# A minibinder against a Burkholderiales BON domain

A tyrosine on a β-strand was the most distinctive residue of the site on this target, a BON domain-containing protein from Burkholderiales. Around it lay small strand residues, a glutamine and a loop arginine, and the site extended to another strand followed by an aspartate. All structures and all effects on binding described here were computed, and none was measured.

Target sequence: AQAPQVAPANDDAALAARVKSALVADPELKALPMSVATYRGAVQLSGYVDSEAQMQRALAVTRGVPGVQSIGNDLHVRPR

Starting minibinder, 89 residues: SPKRLSFKELEERFFRAANEILKEKKIPYLISSVEVDVADDGNLVFPVERDGKEYFIFLSPRYPSSSASENFPLSKEDIRKINREVFSQ

Folding the sequences together gives this model.
């Protein structure tokens, strides 16, 4: 089997796209104003959700994305 | 005059601010190294090593963005204090 060369910058962009795609695919999360930042497998979620349950769901969805090594939570539950 | 902080200055400020809080709280194992880099969205990220583990601290000179990797031993409030200290003046 062939061992691929390391491609550090492109792997993060692909990871960010996978995380964003997973969040958009979730009916509870797709309309929420969230942003994703990535660096070497670390993911920061930022933005606003409408409930604690949505926050926990966003973290769980992100945790399940292949390539996520760690998560920083910068989500906030916005007031009504 | 330009008000750009160098990456080396940002790293030094982070190193001091974070280790000061760890010392104050008597948390074992200070940060052994820090590096600043740029995340995919253009904001700053500080990879740190502590006790043989790597953590990623995302900081910004502007509200609202700061966070640390899960299991990093400082609270969100501590990370906001570090953020303020890194980007002060």
């Amino acid at each position: 089997a062939q061992a691929p060369q390391v491609a550090p910058a492109n792997d993060d962009a692909a990871l960010a796209a996978r995380v964003k795609s997973a969040l958009v695919a979730d009916p509870e999360l797709k309309a929420l104003p969230m942003s994703v930042a990535t660096y070497r497998g670390a993911v920061q979620l930022s933005g606003y959700v409408d409930s604690e349950a949505q926050m926990q769901r966003a973290l769980a969805v992100t945790r399940g994305v292949p390539g996520v090594q760690s998560i920083g939570n910068d989500l906030h539950v916005r007031p009504r | 005059s330009p008000k750009r902080l160098s990456f080396k200055e940002l790293e030094e400020r982070f190193f001091r601010a974070a280790n000061e809080i760890l010392k104050e709280k008597k948390i074992p194992y200070l940060i052994s190294s820090v590096e600043v880099d740029v995340a995919d969205d253009g904001n700053l990220v500080f990879p740190v090593e502590r006790d043989g583990k790597e953590y990623f601290i995302f900081l910004s000179p502007r509200y609202p963005s700061s966070s640390a990797s899960e299991n990093f031993p400082l609270s969100k409030e501590d990370i906001r204090k570090i953020n303020r200290e890194v980007f002060s003046q």

In the starting model, binder residues D37, V45, P47, F56 and F58 surrounded target Y39, while binder D40 hydrogen-bonded to target T38. Further along, binder S67 hydrogen-bonded to target Q44, and binder E70 and K76 to the backbones of target I71 and N73, respectively. Each mutant was made from the best binder so far, called the parent sequence.

## Strands 4 and 5 and helix 2 of the binder

With F56V, S66A and S69T together, computed binding went up. On strand 4, the smaller valine still lay against target Y39 and A42 but no longer reached R40, which also lost its salt bridge to binder E54. A66, on binder strand 5, made a backbone hydrogen bond to target D74. In the following loop, threonine settled against target S70 and I71, which serine had only grazed, plausibly because of its extra methyl group. This mutant alone could not apportion the gain, and all three replacements entered the parent sequence.

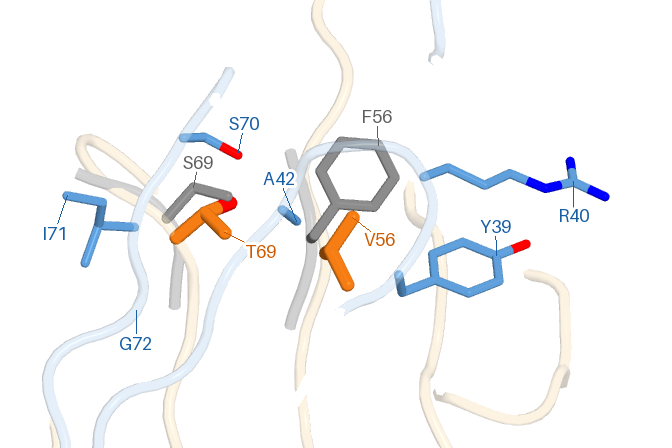
F56V and S69T beside target Y39, R40, A42, S70 and I71, with old side chains in gray, new ones in orange and target residues in blue. Only one of the repeated predictions is pictured each time, with dashes for its possible hydrogen bonds; the discussion ignores those that don't recur across predictions.

Combining I27A, L59Q and K76V sent computed binding down sharply. Binder K76, in helix 2, had made a hydrogen bond to the backbone of target N73 and a salt bridge with target D74, and valine kept neither. Binder E70 also lost a hydrogen bond to target I71. Binder positions 27 (loop) and 59 (strand 4) had no lasting target contact, although removing hydrophobic bulk there may have disturbed the fold. The loss could not be assigned to one replacement, and none was kept.

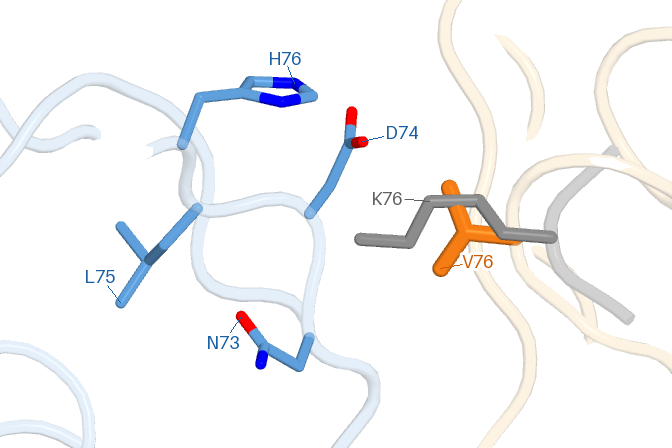
K76V beside target N73, D74, L75 and H76.

N83I, also in helix 2, raised computed binding. Neither side chain had a stable contact with the target. Elsewhere, binder F58 gained contact with target T38, binder S67 shifted from target G72 to D74, and binder D41 drew away from target A37. The benefit was presumably indirect, perhaps because isoleucine suited the helix and its packing better. N83I joined the parent sequence.

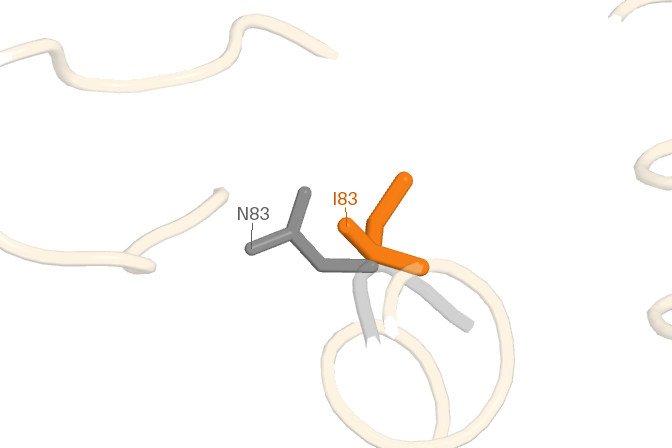
N83I, with no target residue near enough to draw.

## The binder's sheet and its loops

Computed binding went down with Y63E. The loop tyrosine had no persistent target contact, and glutamate only brushed target Y48, so the contacts did not explain the drop. Losing the ring or adding a negative charge in the vicinity of target D74 were possible causes. The tyrosine stayed.

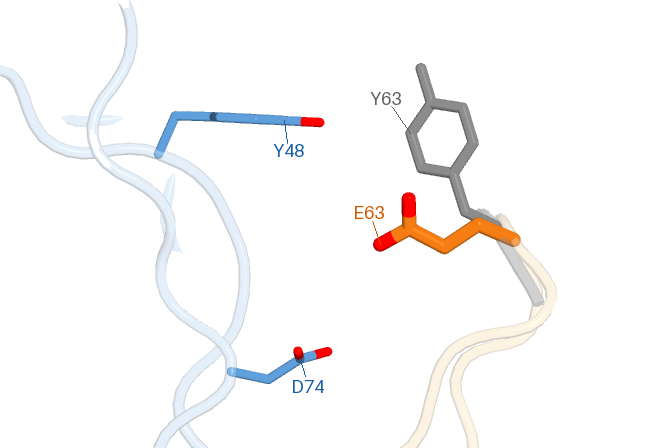
Y63E with target Y48 and D74.

The mutant carrying A39E, F58A and S65V took computed binding far down and was discarded. It could not be placed reliably on the target, so its contacts were unknown. In the parent sequence, F58 on strand 4 had covered target A37, T38, Y39, A42, V43 and Q44, whereas binder A39 (strand 2) and S65 (strand 5) had hardly met the target. Removal of the ring was the likeliest cause, though it was not tested alone.

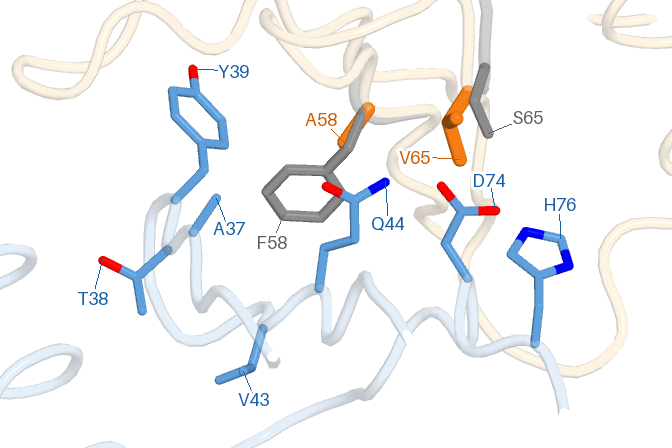
F58A and S65V laid onto the earlier design's pose, with target A37, T38, Y39, V43, Q44 and D74.

T69R lowered computed binding. Arginine made a hydrogen bond to target S70 but gave up the threonine's contact with target I71. Binder E70 lost its backbone pairing with that same I71, and binder S67 no longer rested on target D74. The long side chain seemed to unseat the loop, costing more than its new bond returned, and threonine was retained.

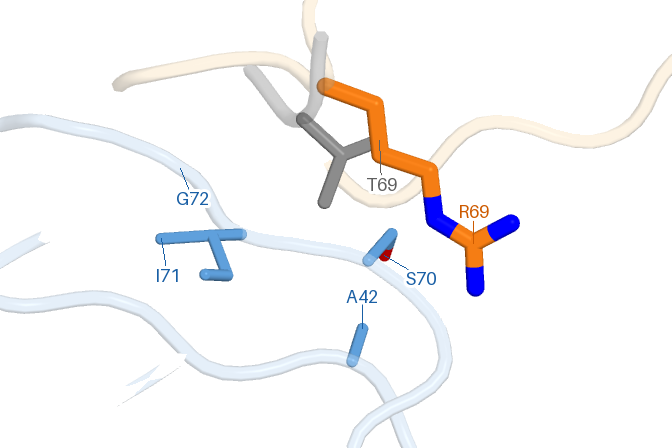
T69R with target A42, S70, I71 and G72.

After V38K, on strand 2, computed binding was essentially unchanged. Valine and lysine alike made only glancing contact with target Y39, which probably explained why a charge was tolerated. The parent sequence stayed as it was.

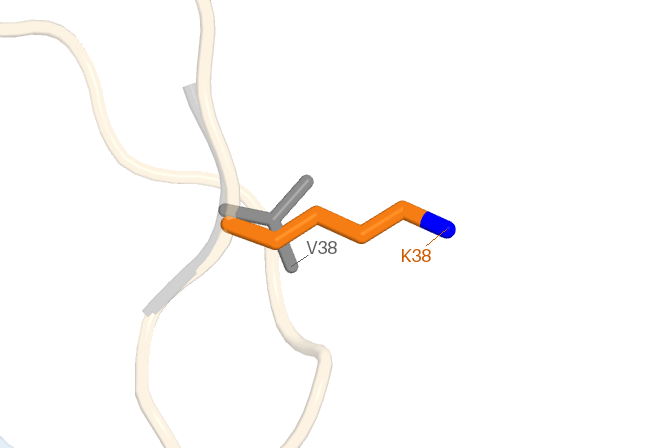
V38K, with no target residue within drawing range.

S60G likewise left computed binding level and was not adopted. This strand 4 serine had skimmed target D74, and glycine skimmed both D74 and Q44. The hydroxyl apparently contributed little.

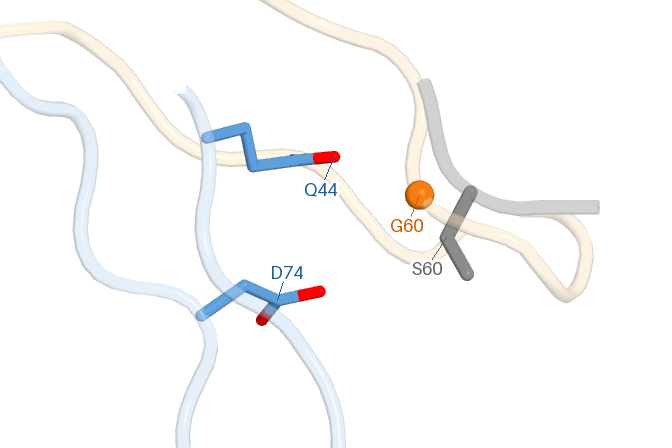
S60G near target Q44 and D74.

## The polar contacts and the rim

When D41Y, S67E and K76R were combined, computed binding fell steeply. No dependable bound arrangement emerged, and the mutant was dropped. In the parent sequence, S67 had hydrogen-bonded to target Q44 and rested on target D74, K76 had bonded to the backbone of target N73, and loop residue D41 had only grazed target A37. A glutamate at binder position 67 might have crowded the site and been repelled by target D74, but the other replacements could also have contributed.

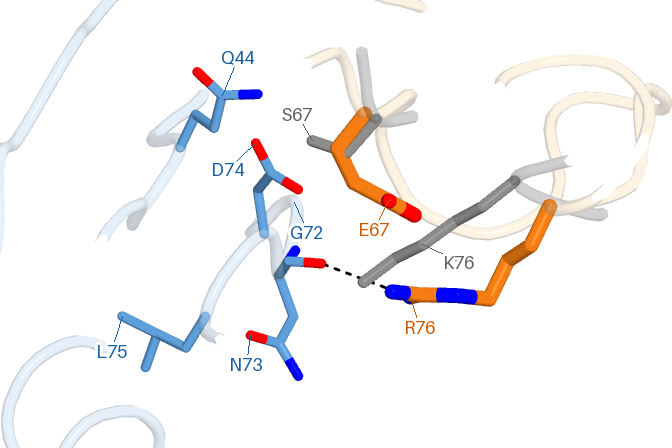
S67E and K76R with target Q44, G72, N73, D74 and L75.

Computed binding held steady with R80K. This helix 2 replacement preserved the positive charge, and neither residue engaged the target consistently. It was not carried forward.

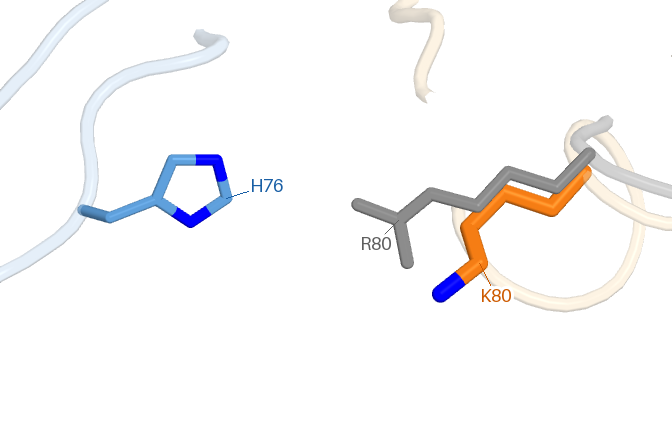
R80K near target H76.

Y63F made no appreciable difference to computed binding and was also left out. Neither ring had a stable target contact. Read alongside Y63E, this suggested that the hydroxyl was dispensable and that the earlier drop had come from the lost ring or the added charge.

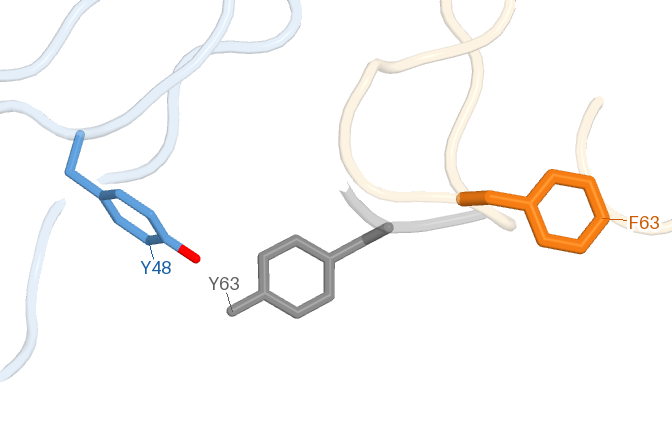
Y63F near target Y48.

With A68I, on strand 5, computed binding declined. Alanine had lightly touched target I71, G72 and N73, and isoleucine touched just the first two, also lightly. Binder R62 even gained hydrogen bonds to target Y48 and H76, so the contacts offered no clear explanation. Alanine remained.

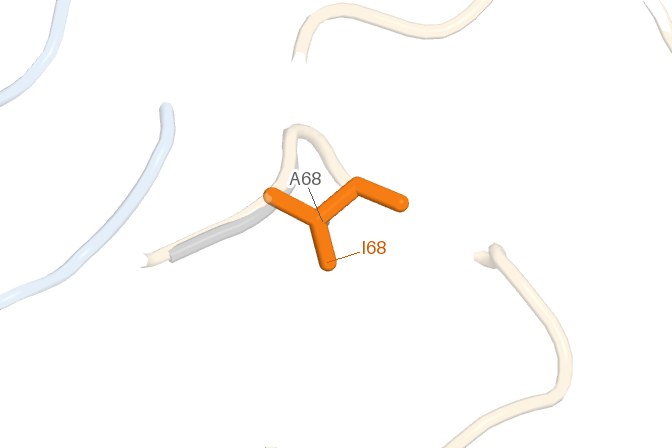
A68I, with no target residue close enough to show.

L59I left computed binding about where it had been. A marginal contact with target Q44 disappeared, but this strand 4 position stayed hydrophobic, which may have been all it needed. The parent sequence kept its leucine.

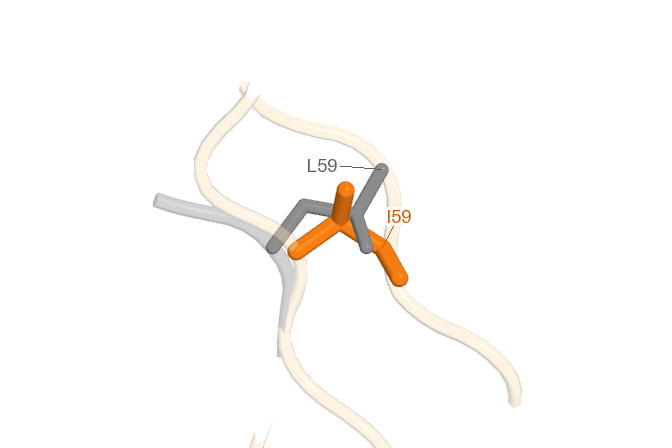
L59I, without any target residue in drawing range.

## The target's Y39 patch and S70–N73 strand

Together, V45A, F58L and A68M drove computed binding far down. Leucine at binder position 58 reached only target Q44, leaving the rest of the phenylalanine's patch. Alanine at position 45, on binder strand 3, still met target Y39, and methionine at 68 stayed marginal. New contacts from binder D41 to target A37 and from binder S67 to target Q44 and G72 did not compensate. The missing ring was again the main suspect, but A68I had already suggested that bulk at 68 could hurt. All three were rejected.

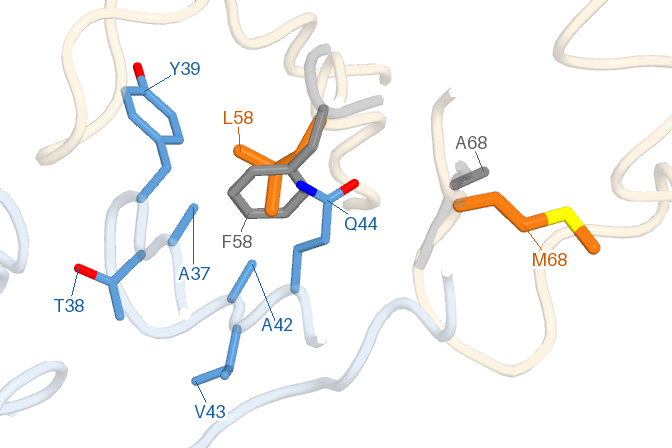
F58L and A68M with target A37, T38, Y39, A42, V43 and Q44.

The reversion T69S brought computed binding down. Serine only grazed target S70 and I71, and regained contacts from binder D41 and S67 to target A37 and G72 did not make up the difference. This isolated one replacement from the first mutant and supported the idea that threonine's methyl group supplied useful packing. Binder T69 stayed.

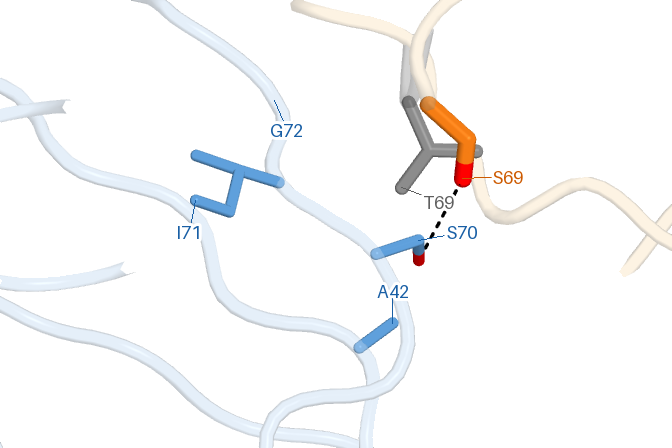
T69S with target A42, S70, I71 and G72.

Computed binding also dropped with F58W. Tryptophan covered the same target residues as phenylalanine, but binder T69 lost its hold on target S70 and I71. The larger ring may have propped that part of the binder away from the target, and phenylalanine was kept.

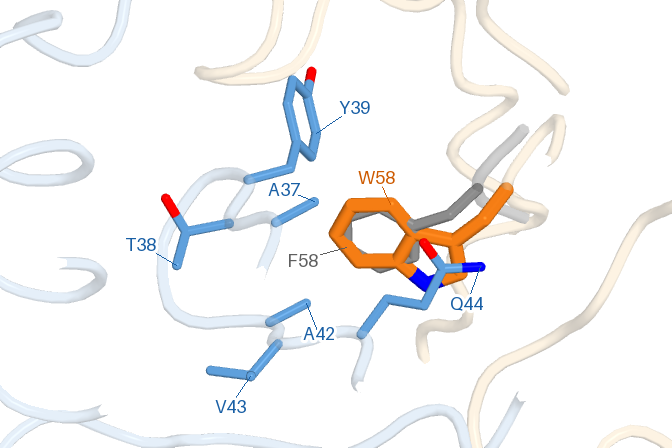
F58W with target A37, T38, Y39, A42, V43 and Q44.

A66Y produced no real change in computed binding. In this parent sequence, A66 no longer had a steady contact with target D74, and tyrosine merely brushed it, while binder D41 regained contact with target A37. The position seemed to have room for a ring but little use for one, and the replacement was not kept.

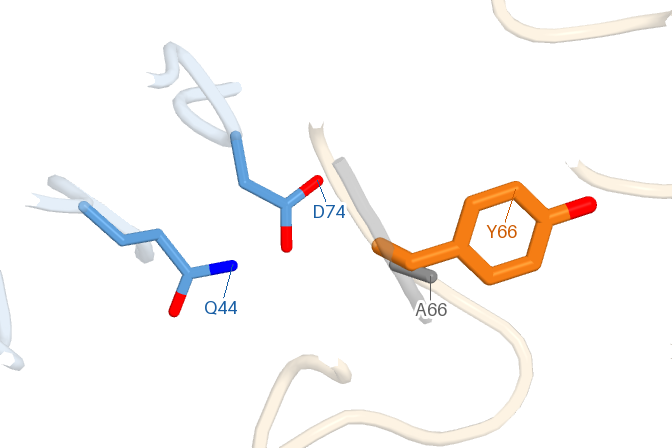
A66Y near target Q44 and D74.

The single replacement D37L, on strand 2, cut computed binding severely. Leucine still lay against target Y39 but could not reproduce the aspartate's hydrogen bond to it. Nearby, binder D40 lost its contact with target A37 and its hydrogen bonds to the backbone of target T38. Binder D37 therefore appeared both to hold the tyrosine and to position the adjoining loop, and it was retained.

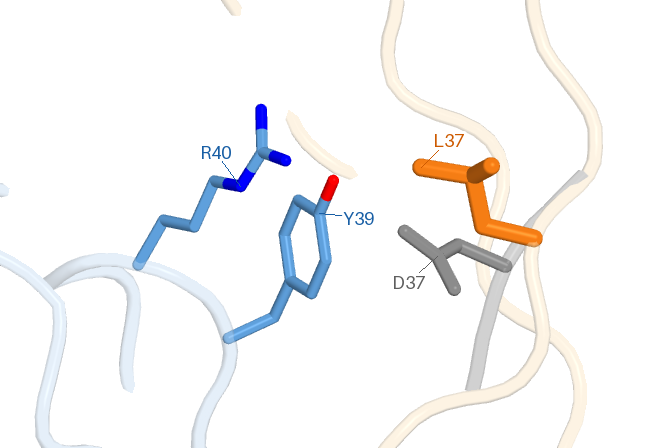
D37L beside target Y39 and R40.

## The interface as a whole

The best design carried F56V, S66A, S69T and N83I. Its computed binding was far above that of the starting design, and its interface was predicted with confidence.

Final sequence: SPKRLSFKELEERFFRAANEILKEKKIPYLISSVEVDVADDGNLVFPVERDGKEYVIFLSPRYPSASATENFPLSKEDIRKIIREVFSQ

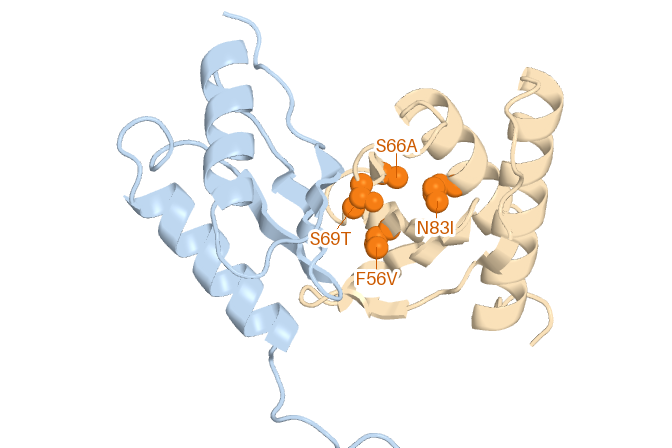
The final complex, with the target in pale blue, the binder in pale orange and side chains that differ from the start as orange spheres.

The predictions favored a binder that held two parts of the target at once. Around target Y39, they favored a hydrogen-bonding aspartate at binder position 37 and a phenylalanine at 58, spread across the patch from target A37 to Q44. Binder V45, P47 and V56 completed the nonpolar surround, and binder D40 paired with target T38, though their separate contributions were not tested.

Along the target's S70–N73 strand, the predictions favored threonine at binder position 69 and a small residue at 68. The best model also kept binder S67 bonded to target Q44, binder E70 to target R63 and I71, and binder K76 to target N73. Away from direct contact, isoleucine was preferred at binder position 83 and an aromatic ring at 63.

The predictions disfavored leucine at binder position 37, tryptophan at 58, glutamate at 63, isoleucine at 68, and serine or arginine at 69. Combinations that shrank binder F58 or replaced binder S67 or K76 all had much lower computed binding.